# Substitutions in a nanobody modelled against a Gossypium RNase H type-1 domain protein

The starting design was a 122-residue nanobody (VHH) set against an RNase H type-1 domain-containing protein from Gossypium, possibly just one domain of it. All structures and changes in binding were computed, not measured. Residues are numbered sequentially along each chain, without an antibody numbering scheme.

Target sequence: MSSKWLPPERAVVKINFDATFKQNLHQSCSSFVIRNDLGLVMGSGLILNSNVADAFSSEALACLQTLTFAKEMGLS

Starting nanobody: QVQLQESGGGLVQAGGSLRLSCAASGSTSSIAGMGWYRQAPGKEREFVATITRSGIAIYADSVKGRFTISRDNAKNTVYLQMNSLKPEDTAVYYCAVILRRRSGSSLEPDYWGQGTQVTVSS

Predicted starting complex, target first:
């Protein structure tokens, strides 16, 4: 019978975000990528947003959503 | 201080769907994130999905587009809707919670459930 050492889960170090905007639809898509301290992707998410006025609003919304995630999860 | 009870696992044919539930009890006011991990025989436990109190969700690439995480904050319950299941999704699925933290750089769960078996046959 053999056993295998499993490393601890890597700490989350960085969250990157981006936004895309469809002016005709007043919609945006916020995307996030979460990376560990080795730069490897741990996971990602997408949020579809409606009633978005312009491209500036779409960037601000994605930023707010990222900061909200970081605050809720205790990431600094 | 937090107890987690998973349900909804079982045997399903490939292409099928299952919905997992996990109810949290005890000191639930401090829960920030709720999520799911899985462990197949002979493999490391791997991240599946997590969702914050405000509803922001992240997924592992292997399940994105097929699985949807949601939560009911009033019931302190998290759900995992698993669609288009594949034999590779066969694993024990563990509910996990992350407590509110003042600061840090880790998404390591603070509490784990006992797990529920999901078996996908071809």
């Amino acid at each position: 019978m053999s056993s295998k050492w499993l490393p601890p889960e890597r700490a989350v170090v960085k969250i990157n975000f981006d936004a895309t905007f469809k002016q005709n639809l007043h919609q945006s898509c916020s995307s996030f990528v979460i990376r560990n301290d080795l730069g490897l992707v741990m996971g990602s998410g997408l949020i579809l947003n409606s009633n978005v006025a312009d491209a500036f609003s779409s960037e601000a919304l994605a930023c707010l959503q990222t900061l909200t995630f970081a605050k809720e999860m205790g990431l600094s | 201080q937090v107890q987690l009870q998973e349900s909804g696992g079982g045997l399903v044919q490939a292409g099928g769907s299952l919905r997992l539930s996990c109810a949290a009890s005890g000191s639930t006011s401090s829960i920030a994130g709720m999520g799911w991990y899985r462990q197949a025989p002979g493999k490391e436990r791997e991240f599946v999905a997590t969702i914050t109190r405000s509803g922001i969700a992240i997924y592992a690439d292997s399940v994105k587009g097929r699985f949807t995480i949601s939560r009911d904050n009033a019931k302190n319950t998290v759900y995992l809707q698993m669609n288009s299941l594949k034999p590779e999704d066969t694993a024990v699925y563990y509910c996990a919670v992350i407590l509110r933290r003042r600061s840090g750089s880790s998404l390591e769960p603070d509490y784990w459930g006992q797990g529920t078996q999901v078996t996908v046959s071809s």

CDR2 lay across a target helix and the neighbouring strands. Binder T52 and S54 hydrogen-bonded to target E72, while binder I56 and I58 flanked target F69. Binder Y59 and K64 hydrogen-bonded to target S44. In CDR3, I98 rested against target M73, L107 sat among target V12, I34, M73 and L75, and G104 and S105 made backbone hydrogen bonds. Each mutant was compared with the baseline, the best design up to that point.

## 1. R53H and S105M

With R53H and S105M, binding was predicted to be poorer. Binder R53 had only grazed target E72, and S105 had paired with target V12 through the backbone, a bond methionine could in principle retain. The mutant could not be placed reliably, and neither substitution could be singled out.

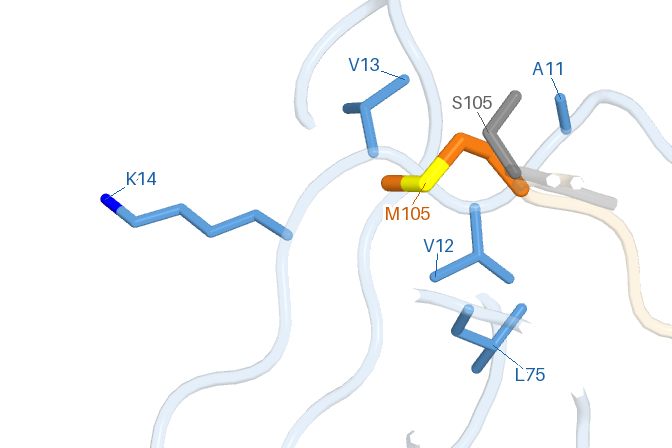
S105M near target A11, V12 and V13, with the old side chain gray, the new one orange and target residues blue. Throughout, dashed lines are the polar contacts of just the one model drawn; the discussion ignores those that don't recur across predictions.

## 2. L107N

Predicted binding with L107N worsened. The CDR3 leucine had occupied a nonpolar patch formed by target V12, I34, M73 and L75. No dependable pose emerged, perhaps because an amide is costly to bury without hydrogen-bond partners.

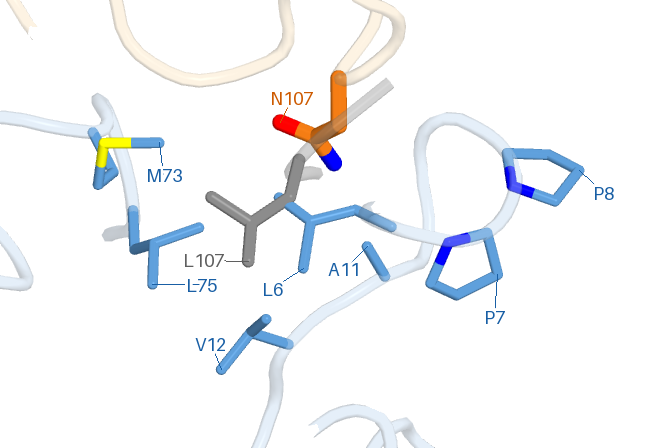
L107N near target V12, M73 and L75.

## 3. I58R and I98T

Once the binder acquired I58R and I98T, the complex was expected to be less stable. Binder I58 had contacted target I34, S44 and F69, and I98 had contacted M73. The new pose was uncertain. A charge beside F69 was a plausible liability, but it was not tested alone.

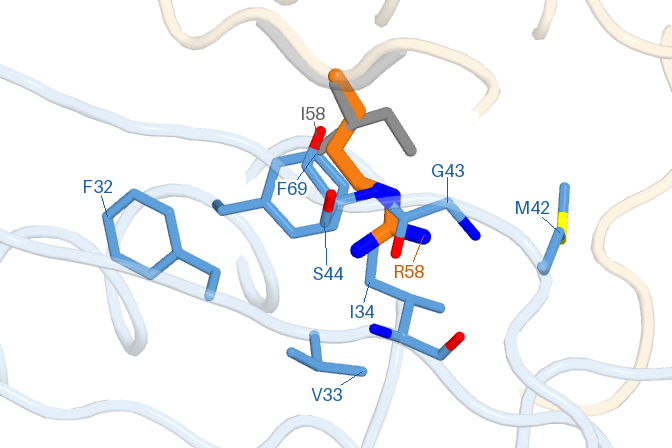
I58R laid onto the baseline pose, near target I34, S44 and F69.

## 4. R53Q

The R53Q mutant was predicted to bind more weakly than the baseline. It had no well-defined pose, although the CDR2 arginine had made only marginal contact with target E72. Lost attraction to that glutamate's negative charge could account for both this result and that of the R53H-containing mutant.

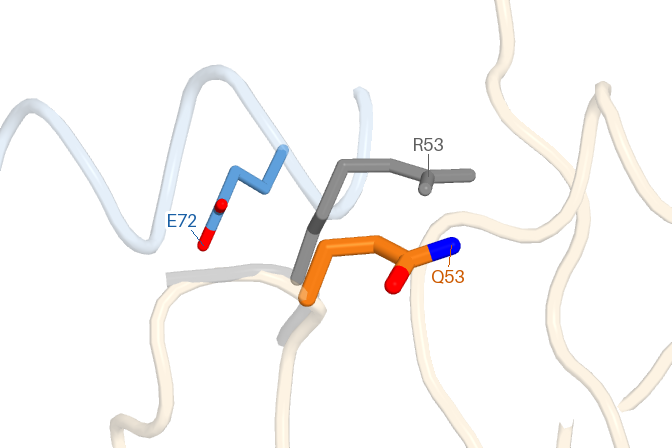
R53Q near target E72.

## 5. I58P and S105N

The predicted effect of I58P with S105N was much stronger binding. The pose shifted, and binder P58 lay against target F32, G45 and F69 in place of isoleucine's I34, S44 and F69. The backbone bond of binder Y59 moved along the target strand from S44 to L46. Binder T50 gained contact with target F69, and binder D61 with L46.

N105 gave up serine's backbone bond to target V12 and only brushed A11, V13, M42 and L75. Hydrogen bonds from binder K64 to target S44 and from binder G104 to target S76 also disappeared. The compact proline ring may have suited the new position along the strand, though the credit could not be divided. Both substitutions entered the baseline.

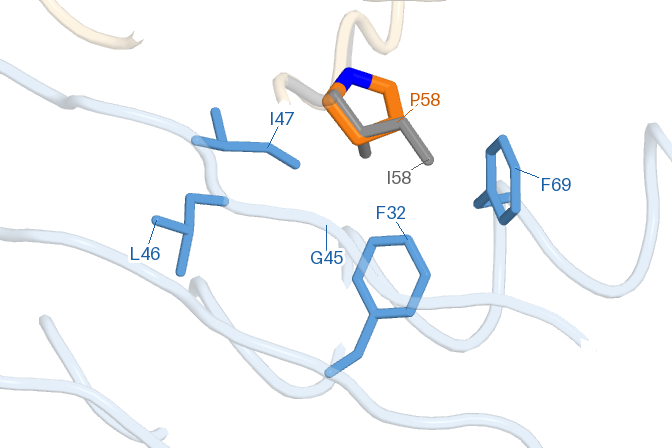
I58P near target F32, G45 and F69, with the old binder laid onto the new pose.

## 6. R53Y and L107Y

R53Y with L107Y greatly weakened predicted affinity. Binder R53 had still skimmed target E72, and L107 now sat against target M42, F69, M73 and L75. No reliable pose was found. Loss of the charge at 53, crowding by a ring at 107, or both could have been responsible.

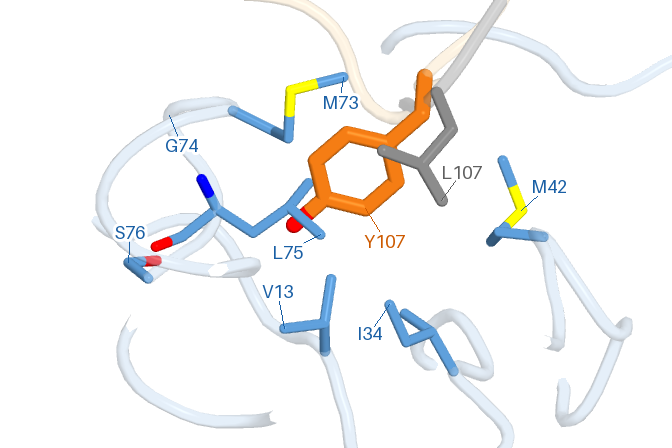
L107Y laid onto the baseline pose, near target M42, M73 and L75.

## 7. T50S

When T50S was made, binding was computed to be poorer. The CDR2 threonine had leaned on target F69, which serine scarcely reached. Binder G104 regained its backbone bond to target S76, but this apparently did not compensate for losing a methyl group beside the aromatic ring.

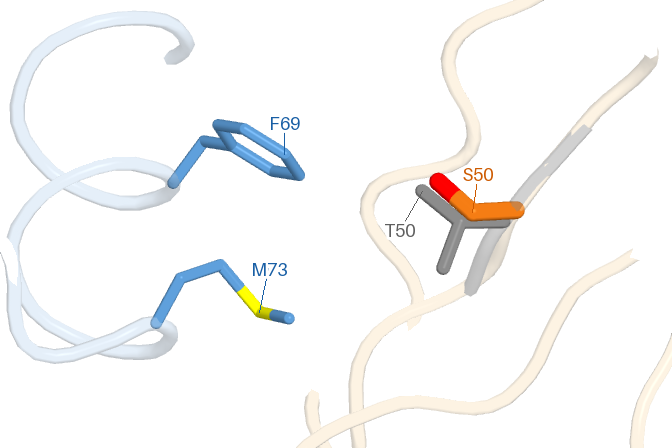
T50S near target F69 and M73.

## 8. P58R and N105S

Computed binding with P58R and N105S worsened sharply. Binder P58 had fitted against target F32, G45 and F69, whereas N105 had made only glancing contacts. The mutant's placement was unresolved. Both mutants carrying R58 thus fared badly, consistent with a long, charged side chain being unsuited to this nonpolar site, although neither isolated it.

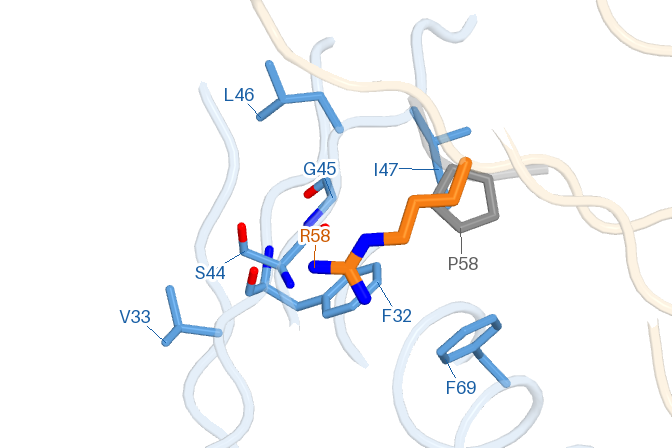
P58R laid onto the baseline pose, near target F32, G45 and F69.

## 9. Y59G

With the binder carrying Y59G, the complex was expected to be more stable. Tyrosine and glycine made the same backbone hydrogen bond to target L46, so the ring was unnecessary for that pairing. The contacts did not explain the gain, though glycine may have let CDR2 settle more easily against the strand. Y59G was carried forward.

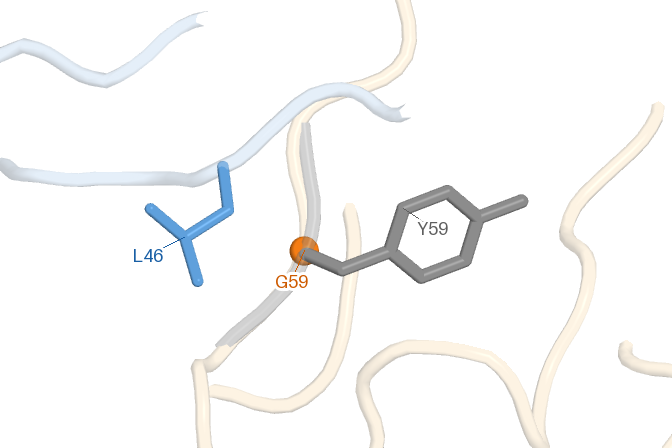
Y59G beside target L46.

## 10. R100K and L107N

The mutant with R100K and L107N was predicted to bind far more weakly than the baseline. In CDR3, R100 had lacked any persistent target contact, while L107 had touched target M42, F69, M73 and L75. With no trustworthy pose, suspicion fell mainly on the asparagine, since R100K conserved the charge.

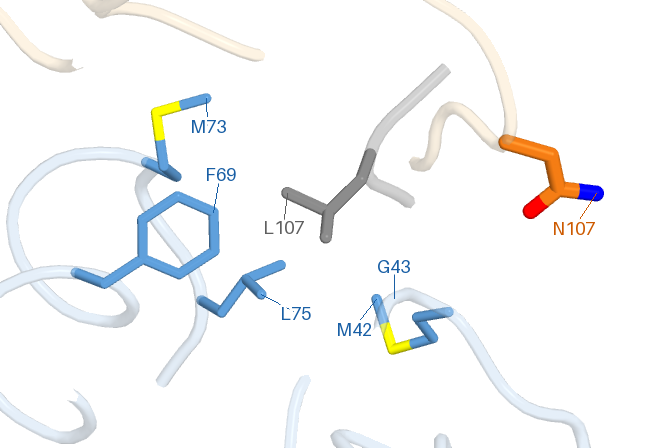
L107N from the double mutant, laid onto the baseline pose near target M42, F69 and M73.

## 11. L107N

The expected effect of L107N alone was much weaker binding. Leucine's nonpolar contacts were again at stake, and again no pose could be assigned. Asparagine at 107 was therefore sufficient for a large predicted loss in this baseline without R100K.

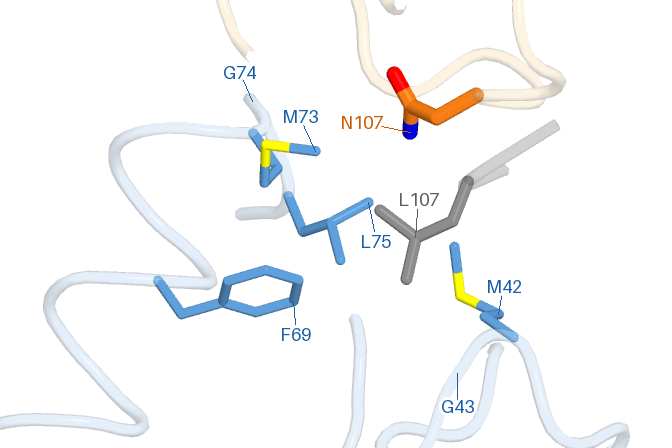
L107N laid onto the baseline pose, near target M42, F69, M73 and L75.

## 12. T50Y and I56Q

T50Y with I56Q severely reduced modelled affinity. Both CDR2 residues had contacted target F69, and I56 had also lain along Q65 and T68 of the same helix. The mutant had no settled pose. Added bulk at 50 and added polarity at 56 could each have disturbed the fit around F69.

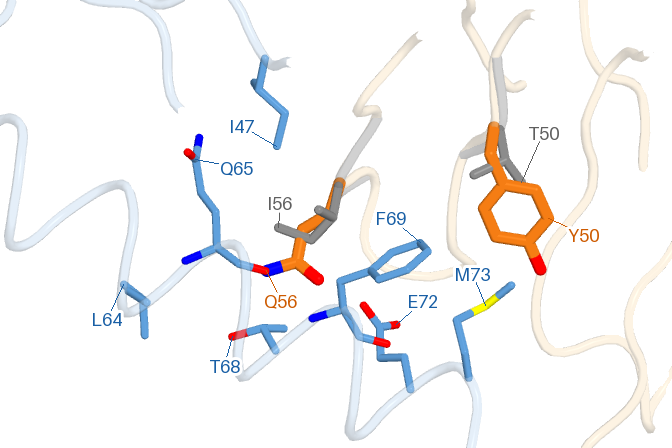
T50Y and I56Q laid onto the baseline pose, near target Q65, T68 and F69.

## 13. A57D

When A57D was made, binding was predicted to be far poorer. The CDR2 alanine had lightly touched target L46 and I47, and the mutant could not be positioned with confidence. A carboxylate may have been poorly tolerated so close to this nonpolar stretch of strand.

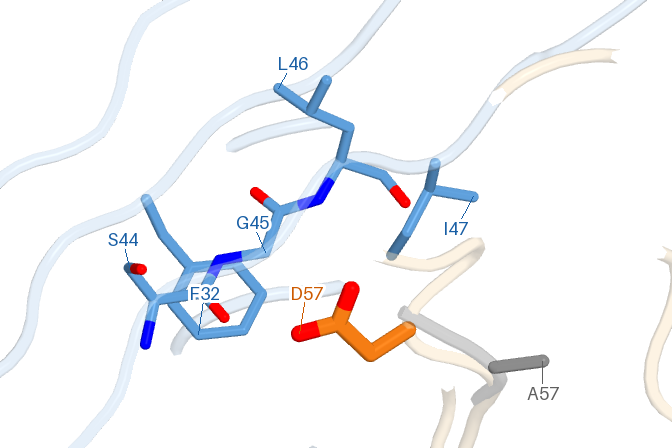
A57D laid onto the baseline pose, near target L46 and I47.

## 14. A32W and G59W

Predicted binding with A32W and G59W worsened greatly. A32, in CDR1, had just reached target E72 and M73, and G59 had paired with the backbone of target L46. No credible pose resulted. Either tryptophan might have caused crowding, but position 59 had previously accommodated tyrosine, so bulk there was not clearly the cause.

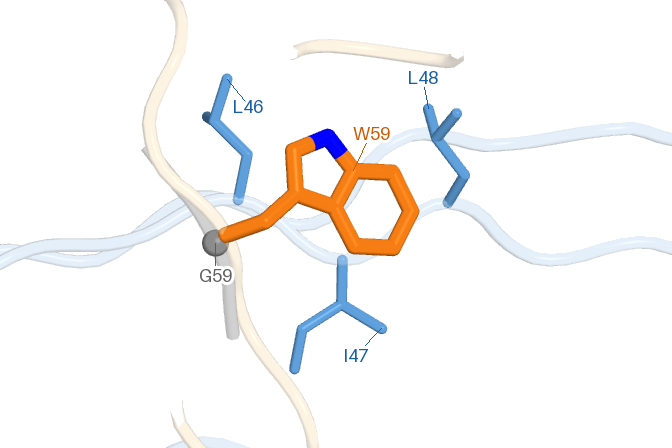
G59W laid onto the baseline pose, near target L46, I47 and L48.

## 15. G33S and I98T

Once the binder acquired G33S and I98T, the complex was expected to be more stable. In CDR1, S33 made fuller contact with target M73 than glycine had, and T98 preserved isoleucine's contact with the same methionine. Binder R101 gained a backbone hydrogen bond to M73 and a contact with target L75. Binder T50, T52 and K64 lost contacts with target F69, M73 and L46, respectively.

Together, the two small side chains may have seated M73 better and let CDR3 approach its backbone. I98T had earlier accompanied I58R in a predicted loss, so its own contribution remained unknown. Both substitutions were retained.

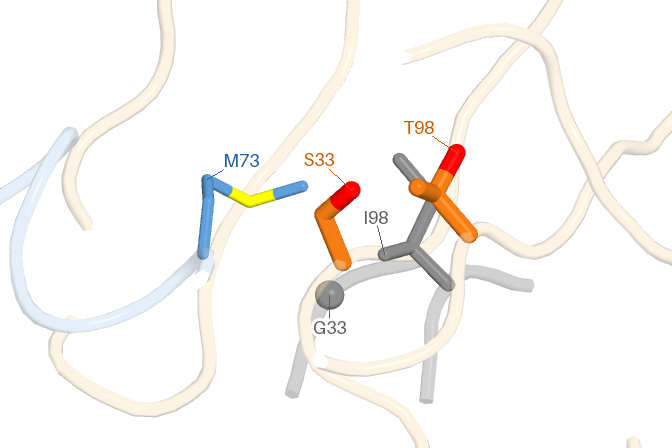
G33S and I98T around target M73.

## 16. I56L

The I56L mutant was predicted to bind more weakly than the baseline. Leucine touched the same target residues as isoleucine, Q65, T68 and F69, so contacts alone offered no explanation. The β-branched shape of isoleucine may have fitted the helix better.

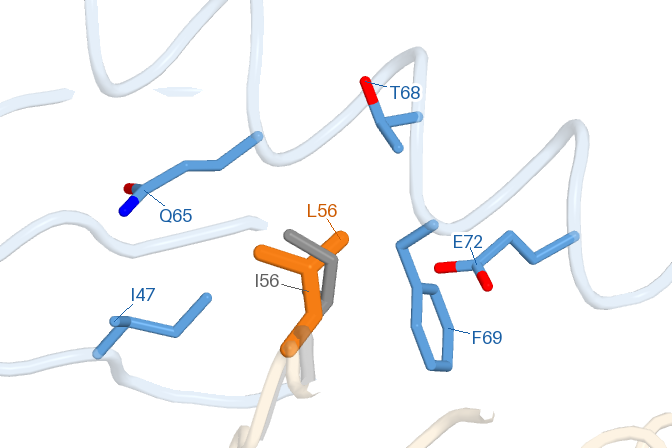
I56L near target Q65, T68 and F69.

## 17. L107S

The predicted effect of L107S was stronger binding. Serine relinquished leucine's close contacts with target M42, F69, M73 and L75 and only skirted L40, V41 and M42. These lighter contacts did not explain the gain, but the result suggested that a nonpolar residue was not obligatory here. Serine may have escaped a burial penalty paid by the larger asparagine, or the substitutions at 33 and 98 may have changed what the site required. L107S was kept.

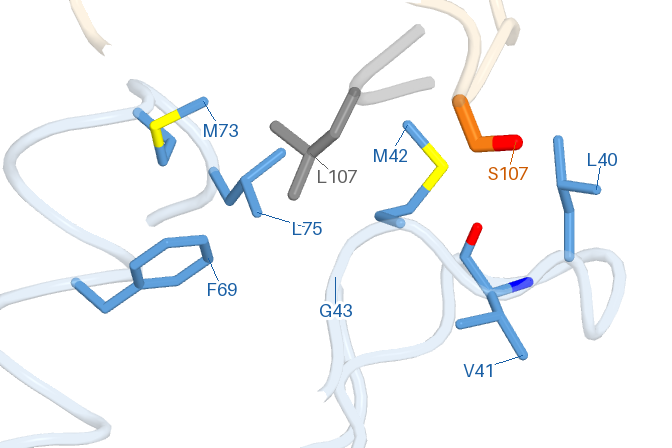
L107S near target L40, V41, M42 and M73.

## Final design and target preferences

The best design carried G33S, I58P, Y59G, I98T, S105N and L107S. It had a confidently modelled interface and was predicted to bind far better than the starting nanobody.

Final nanobody: QVQLQESGGGLVQAGGSLRLSCAASGSTSSIASMGWYRQAPGKEREFVATITRSGIAPGADSVKGRFTISRDNAKNTVYLQMNSLKPEDTAVYYCAVTLRRRSGNSSEPDYWGQGTQVTVSS

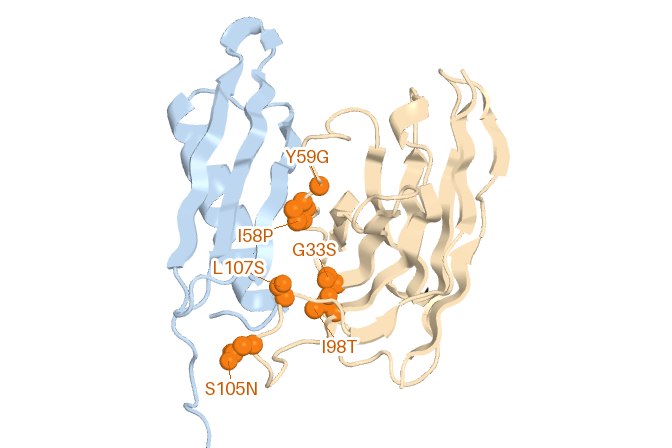
The final complex, with the target pale blue, the binder pale orange and side chains that differ from the start as orange spheres.

The predictions favored a binder that gripped the target helix at F69, E72 and M73 while pairing with the adjacent strand. Around F69, they favored compact nonpolar side chains: isoleucine over leucine at binder 56, and proline at 58, introduced together with N105. Target E72 was served by the hydroxyl-bearing binder residues T52 and S54, with R53 preferred nearby. Small binder residues A32, S33 and T98 surrounded target M73, while R100 and R101 hydrogen-bonded to the target backbone from K71 to M73.

Along the strand, binder 59 supplied a backbone bond to target L46, with glycine favored over tyrosine, and framework D61 and K64 lay against target L46 and L48. Serine was preferred at binder 107 in the final background.

The predictions argued against aspartate at binder 57, asparagine at 107, removing the charge at 53 and trimming T50 to serine. Arginine at 58, glutamine at 56 and new aromatic residues at 32, 50, 53, 59 or 107 also appeared unfavorable, though only in double mutants.